Client: One arginine on a target helix is touched by several light-chain residues of my antibody Fv. The target is a tail assembly chaperone from Micrococcaceae.

Target sequence: MADAIKVTDSTKIPAGAKKPQDRKKKVVVEDGYRVLELRGVELRIREELFDDFELLDELSYVDENPGYSGRLLRRMVGQLKYNELIEKIRDEETGRVSIEAGAQLLADLLEAATPN

Starting design: VH: EVKLHQSGAELVNPGASVKISCKAPGYDFDVYEIEWVKQRPGHGLEWIGEIIIGPGHTNYNEKFKDKATFTADTSSNTAYMQLSSLTSDDSAVYYCAKDEAQYWGQGTTVTVSS VL: DIELTQSPSSMYASLGERVTITCKASQDINELLNWFQQKPGKSPKTLIYHLNNLMDGVPSRFSGSGSGQDYSLIISSLEFEDMGIYYCLQIYFTKFTFGGGTKLELK

Predicted starting complex, target first:
């Protein structure tokens, strides 16, 4: 139902995530999950979510309602990984996560997960 | 603190309809969920469905899709649930809840008399 | 549908005792689980949302944990006002589902 995941080759990253290589990696499917890295955080997203019509329907609201992206992010990546990702986009000076930053994170996730 | 205020108790005849209100605080740009929940002794808590304020999208539990109808008035920040074709099985306490059930209304008791 | 199985269904505990209530989901719910309390004749009061975040005004003796299918609510030192029925709620799937509840009684 939804697009999913950009995959980096995280098997060689011993401490802290490295930036992706110059070329993009294909989406890796492992045990029913799409596996990728976003903002240095390894994500495992259930493959079945991409055939979930109700989730896809909810994604259609985000362009008009960017504040909705948090709920969708949590449902795609789970609460623990959501917490890790949110800290990556928190503004260091204000300590806040803007609606724009959250919506951009969701857009980046969907683009990274698009198989092409 | 978020306060949800529901309309008062209803005593109704079988076959009638009732409309329960849930007033929530909101802001012009807020997108938020209002969930509706039924509670009866012996049946636990049942999710009836939700309305997403902003886009107006509704999701219904299949069990209730022919029983409940959700609407909202964004100018007054009030969500509504209409229950139709009432029977004794519809006698319950009905709650509204907000934002993935983080906040709960006080409940509305519906009693369907025979 | 996702079933949430709470254990125990009821229990007695003493003041100051550590209380653990479990909630097992029939499928992985990605840590998207809330805990709420309901006292007799009162509306539900959410204690913990999104796995382990306390609602404002909820004492720090309450905590939540878990992952995948297995979750717990812990009261580190039971107080008199903690009596009531505790429920888990999964918010991962569009159709929310509730645990059957755990009735917590003094002694």
């Amino acid at each position: 139902m939804a697009d999913a995941i950009k995959v980096t080759d995280s098997t060689k990253i011993p401490a802290g995530a490295k930036k992706p290589q110059d070329r993009k990696k294909k989406v890796v499917v492992e045990d029913g999950y799409r596996v990728l890295e976003l903002r240095g955080v390894e994500l495992r997203i259930r493959e079945e979510l991409f055939d979930d019509f109700e989730l896809l329907d909810e994604l259609s609201y985000v362009d008009e309602n960017p504040g909705y992206s948090g709920r969708l992010l949590r449902r795609m990546v789970g609460q623990l990984k959501y917490n890790e990702l949110i800290e990556k986009i928190r503004d260091e000076e204000t300590g806040r996560v803007s609606i724009e930053a959250g919506a951009q994170l969701l857009a980046d996730l969907l683009e990274a997960a698009t198989p092409n | 603190e978020v306060k949800l205020h529901q309309s008062g108790a209803e005593l109704v005849n079988p076959g009638a309809s009732v409309k329960i209100s849930c007033k929530a605080p909101g802001y012009d740009f807020d997108v938020y969920e209002i969930e509706w929940v039924k509670q009866r002794p012996g049946h636990g808590l049942e999710w009836i469905g939700e309305i997403i304020i902003g886009p107006g999208h509704t999701n219904y539990n299949e069990k209730f899709k022919d029983k409940a109808t959700f609407t909202a008035d964004t100018s007054s920040n009030t969500a509504y649930m209409q229950l139709s074709s009432l029977t004794s099985d519809d006698s319950a306490v009905y709650y509204c809840a907000k934002d993935e059930a983080q906040y709960w209304g006080q409940g509305t008791t519906v009693t369907v008399s025979s | 549908d996702i079933e949430l199985t709470q254990s125990p269904s009821s229990m007695y505990a003493s003041l100051g005792e550590r209380v653990t209530i479990t909630c097992k989901a029939s499928q992985d719910i990605n840590e998207l689980l809330n805990w709420f309390q309901q006292k007799p004749g009162k509306s539900p009061k959410t204690l913990i949302y999104h796995l382990n975040n306390l609602m404002d005004g909820v004492p720090s003796r309450f905590s939540g944990s878990g992952s995948g299918q297995d979750y717990s609510l812990i009261i580190s030192s039971l107080e008199f006002e903690d009596m009531g029925i505790y429920y888990c709620l999964q918010i991962y799937f569009t159709k929310f589902t509730f645990g059957g509840g755990t009735k917590l009684e003094l002694k």

Consultant: That is Arg75. Every structure and binding effect here is inferred by computation, not observed. Numbering is sequential along each chain; HC and LC mark the antibody's heavy and light chains, and unmarked residues are the target's.

Client: What does HC Glu33Gln do, in CDR-H1?

Consultant: Predicted binding is essentially unchanged. A salt bridge to Arg71 becomes a hydrogen bond and packing on Tyr68 goes, so the negative charge seems dispensable.

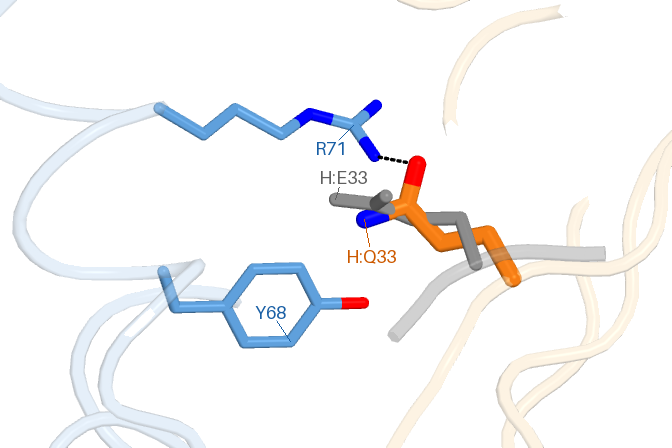
HC Glu33Gln beside Tyr68 and Arg71, with the old side chain gray, the new one orange and target residues blue. Each close-up shows one of several predicted models, with close polar atoms joined by dashes; the description keeps to bonds found in a majority of the models.

Client: And LC Tyr92Phe, in CDR-L3?

Consultant: It is predicted to boost binding and becomes the running best. The ring keeps its packing and backbone hydrogen bond with Arg75 and adds packing on Arg46 and Leu49. Shedding the hydroxyl may help it settle against those greasy carbons. LC Asn30 and LC Ile91 gain hydrogen bonds to Arg75, while LC Thr94 loses one.

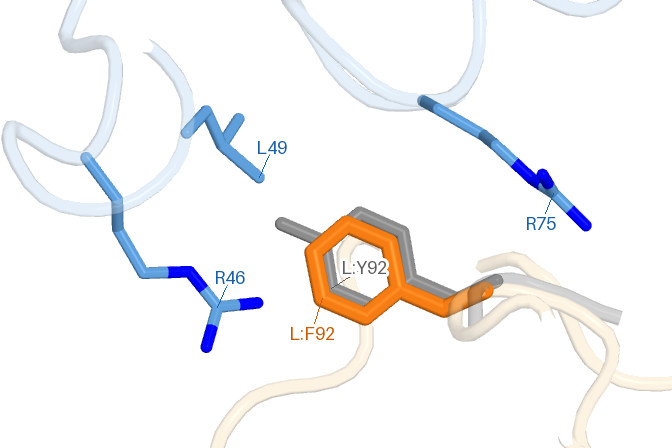
LC Tyr92Phe with Arg46, Leu49 and Arg75.

Client: Next door, LC Ile91Leu?

Consultant: The predicted effect is neutral. Both residues bond to Arg75 through the backbone, which needs no particular side chain.

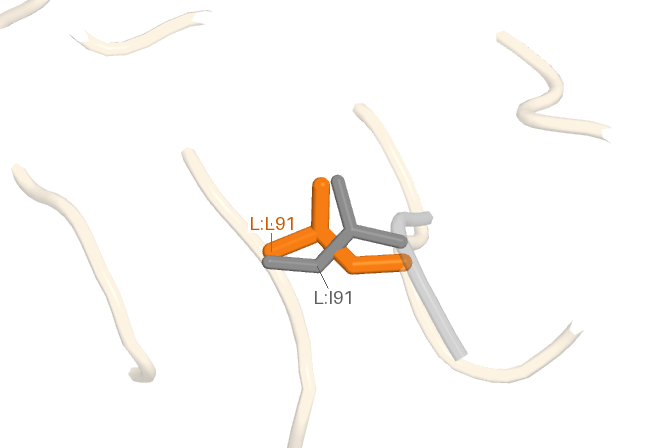
LC Ile91Leu, with no target residue near enough to draw.

Client: What about LC Asn30Tyr, in CDR-L1?

Consultant: The predicted effect is negative. Tyrosine reaches Tyr33 and Arg46 but gives up asparagine's hydrogen bond to the Arg75 backbone, and LC Ile91 loses its bond too. The new contacts apparently fail to compensate.

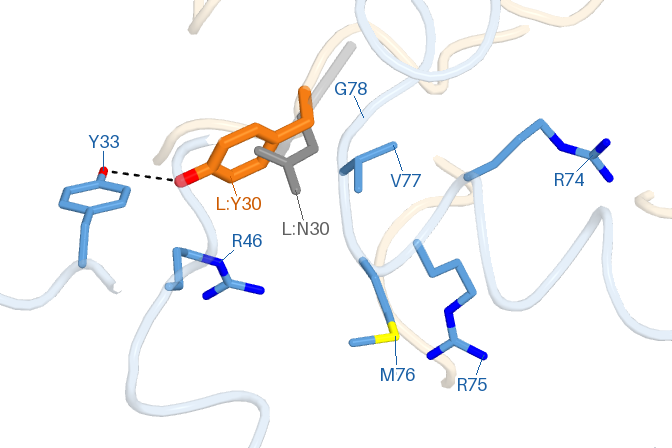
LC Asn30Tyr with Tyr33, Arg46 and Arg74 through Gly78.

Client: HC Glu33Ser + LC Asn30Ser?

Consultant: Predicted binding holds about level. HC Ser33 loses Tyr68 and only grazes Arg71. LC Ser30 trades the Arg75 bond and Gly78 packing for a hydrogen bond to Arg46. That may compensate, though the two swaps cannot be separated.

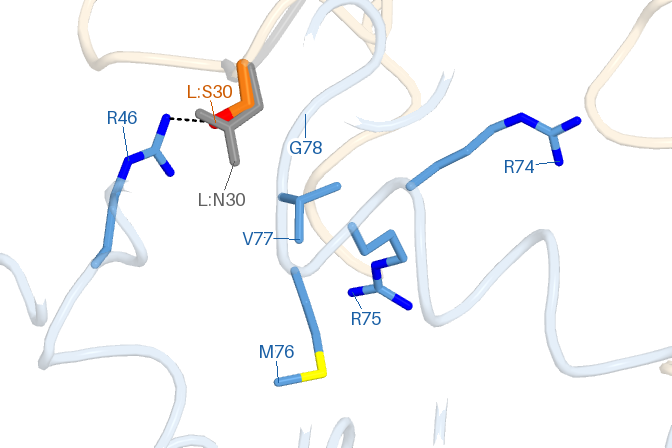
LC Asn30Ser with Arg46 and Arg74 through Gly78.

Client: LC Leu32Trp, also in CDR-L1?

Consultant: This is predicted to diminish binding sharply. Leucine lies against Arg74 and Arg75, whereas tryptophan yields no reliable bound structure. There is probably too little room for its double ring.

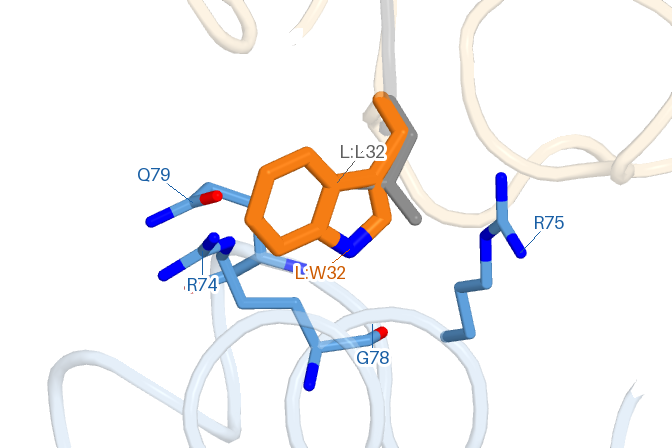
LC Leu32Trp overlaid on the earlier pose, with Arg74, Arg75, Gly78 and Gln79.

Client: How does LC Ile91Tyr fare?

Consultant: No real change is predicted. The backbone bond to Arg75 fades and LC Phe92 stops packing there, but LC Phe93 picks up Glu48 and Leu49, perhaps an even trade.

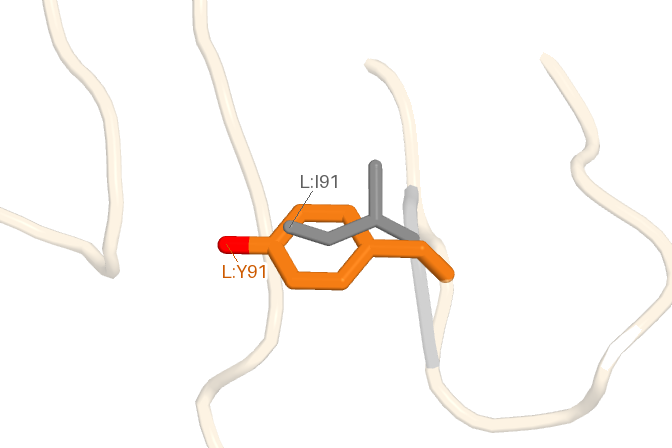
LC Ile91Tyr, with no target residue within drawing range.

Client: LC Asn30Thr + LC Phe93Leu?

Consultant: Together they are predicted to diminish binding. LC Leu93 keeps its backbone bond to Arg75, but LC Thr30 holds only the backbone bond to Gln79. LC Ile91 and LC Phe92 also lose contacts with Arg75. That looser grip is a plausible cause, though either swap could be responsible.

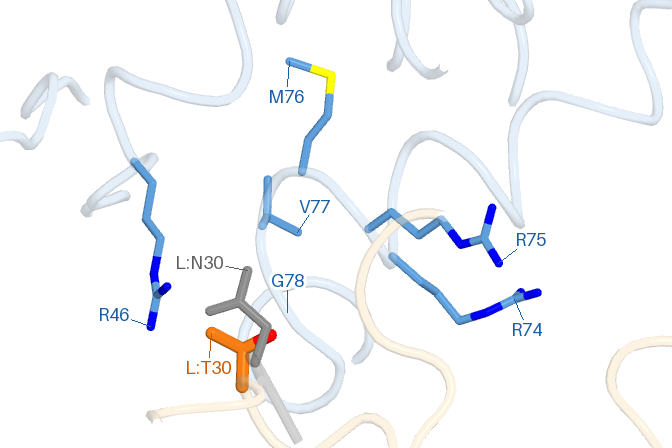
LC Asn30Thr with Arg46 and Arg74 through Gly78.

Client: LC Asp28Asn + LC Ile91Thr?

Consultant: The predicted effect is negative. LC Asp28, in CDR-L1, packs against Arg46 and bonds to it through the backbone; asparagine merely brushes it. LC Thr91 makes no lasting contact. Removing an acid beside an arginine may hurt, but neither swap appears alone.

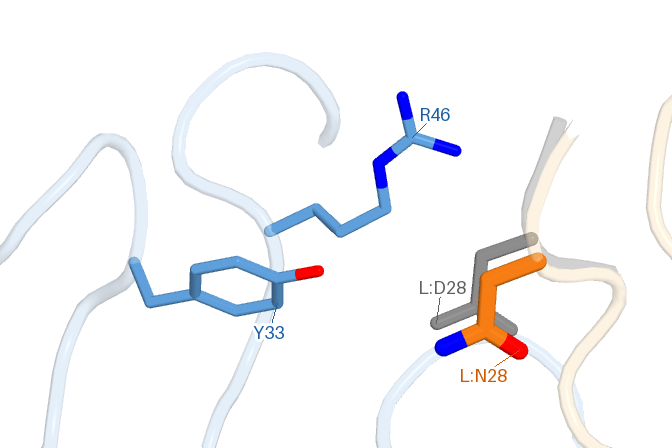
LC Asp28Asn near Tyr33 and Arg46.

Client: LC Thr94Ile + LC Phe96Trp, both in CDR-L3?

Consultant: The predicted effect is positive, making this the running best. LC Ile94 still packs on Glu54, without threonine's hydrogen bond, and position 96 goes from grazing Arg75 to no stable contact. Those local changes don't explain the gain. Farther off, HC Phe29 gains Asn65 and Pro66, HC Val31 gains Tyr61, and HC Glu50 loses its salt bridge to Arg71. The pair may subtly reseat the heavy chain.

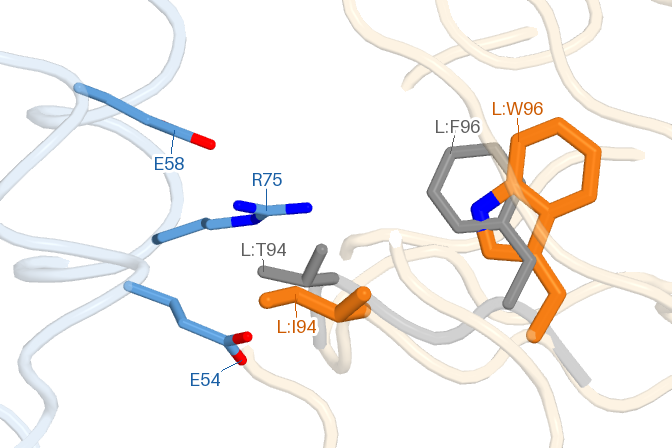
LC Thr94Ile + LC Phe96Trp with Glu54, Glu58 and Arg75.

Client: LC Leu51Phe + LC Phe92Leu?

Consultant: Expect a strongly negative effect. Position 51, in CDR-L2, still packs on Leu80, and position 92 on Arg46 and Arg75. Yet the pose moves, HC Phe29 loses Asn65 and Pro66, and HC Val31 loses Glu64. Shape seems to matter at one or both positions, even when the same partners are touched.

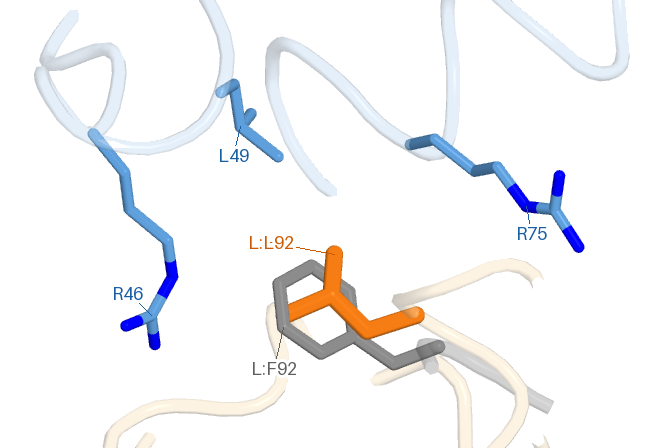
LC Phe92Leu with Arg46, Leu49 and Arg75.

Client: HC Val31Ile + LC Ile94Val?

Consultant: This variant is predicted to bind much as before. HC Ile31, in CDR-H1, keeps valine's packing on Tyr61, Glu64 and Tyr68 and its backbone bond to Asn65. LC Val94 no longer holds Glu54, suggesting that contact is not essential.

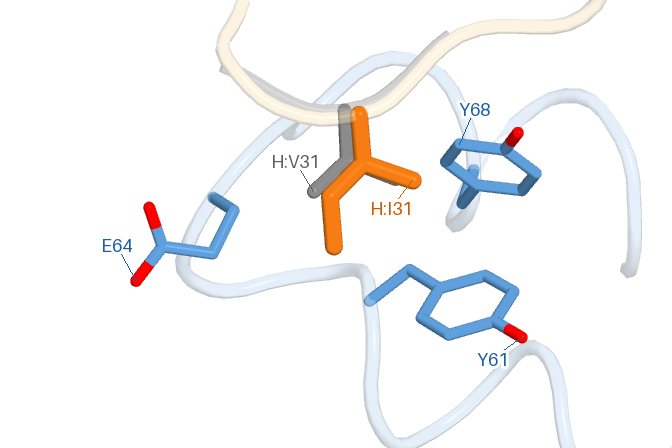
HC Val31Ile with Tyr61, Glu64 and Tyr68.

Client: What about a charge reversal, HC Glu33Arg?

Consultant: It is predicted to boost binding and takes over as the running best. Glutamate pairs with Arg71 but sits near the like-charged Glu58. Arginine forms a salt bridge with Glu58, keeps the hydrogen bond and packing with Tyr68, and packs on Arg71 despite their shared charge. Pairing with Glu58 appears to be the better bargain, perhaps because HC Glu100 in CDR-H3 can attend to Arg71.

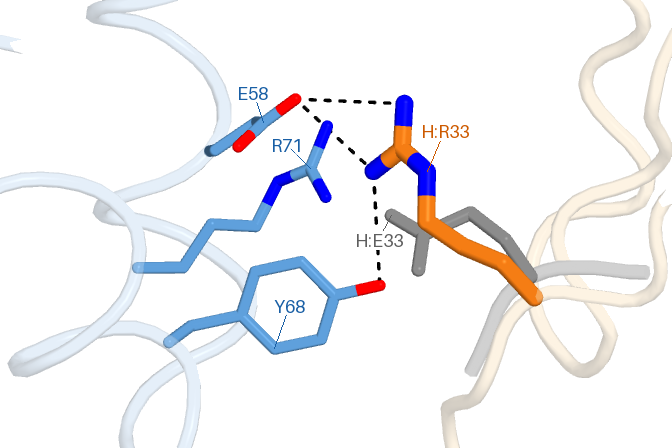
HC Glu33Arg among Glu58, Tyr68 and Arg71.

Client: And from there, HC Arg33Asn?

Consultant: Here the predicted effect is negative. Only the hydrogen bond to Tyr68 survives. Asparagine is short and uncharged, so it presumably cannot replace the salt bridge or the packing.

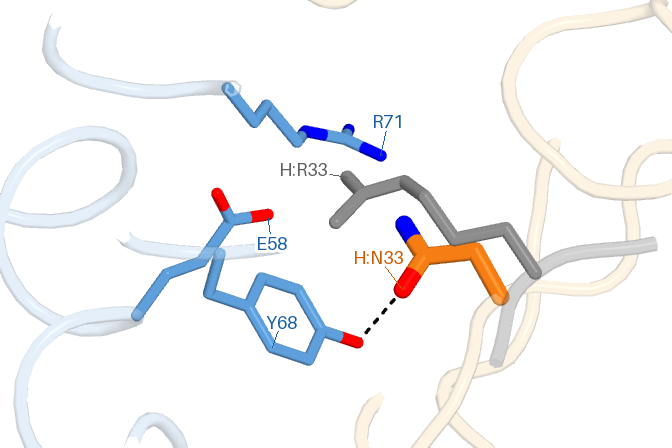
HC Arg33Asn with Glu58, Tyr68 and Arg71.

Client: HC Arg33Trp + LC Glu31Leu?

Consultant: The pair is predicted to diminish binding severely, leaving no dependable pose. Tryptophan removes the charge that pairs with Glu58. Leucine replaces a CDR-L1 glutamate that bonds to the Gln79 backbone and packs on Gln79 and Leu80. Either swap, or both, could be the cause.

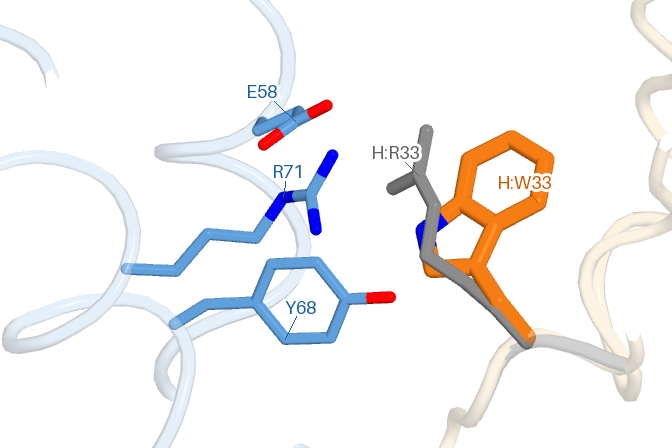
HC Arg33Trp overlaid on the earlier pose, with Glu58, Tyr68 and Arg71.

Client: Which design is best overall?

Consultant: The one carrying HC Glu33Arg + LC Tyr92Phe + LC Thr94Ile + LC Phe96Trp. It is predicted to bind far better than the start, with a confidently modelled interface.

Final design: VH: EVKLHQSGAELVNPGASVKISCKAPGYDFDVYRIEWVKQRPGHGLEWIGEIIIGPGHTNYNEKFKDKATFTADTSSNTAYMQLSSLTSDDSAVYYCAKDEAQYWGQGTTVTVSS VL: DIELTQSPSSMYASLGERVTITCKASQDINELLNWFQQKPGKSPKTLIYHLNNLMDGVPSRFSGSGSGQDYSLIISSLEFEDMGIYYCLQIFFIKWTFGGGTKLELK

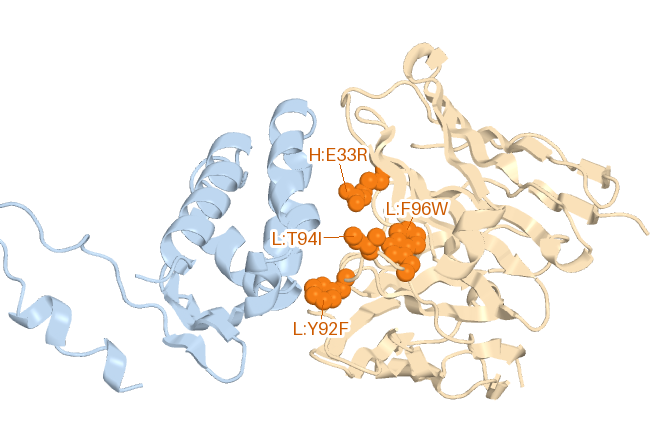
The final complex, with the target pale blue, the binder pale orange and side chains changed from the start as orange spheres.

Client: So what does this target want from a binder?

Consultant: The predictions favor a close fit around Arg75: leucine at LC 32, phenylalanine at LC 92, and asparagine at LC 30 to bond with the target's backbone, though serine may serve. They support keeping LC Asp28 by Arg46, LC Glu31 and LC Leu51 by Leu80, and LC Ile94 with LC Trp96, although that evidence comes from paired swaps. LC 91 accepts isoleucine, leucine or tyrosine.

On the heavy chain they favor a long, positive side chain at HC 33 to reach Glu58, and a branched hydrophobic one at HC 31 against Tyr61 and Tyr68. HC Glu100 supplies the acid for Arg71 and Arg75.

They argue against bulky rings at LC 30 and LC 32, shortening HC Arg33 to asparagine, and the pairs LC Leu51Phe + LC Phe92Leu and HC Arg33Trp + LC Glu31Leu.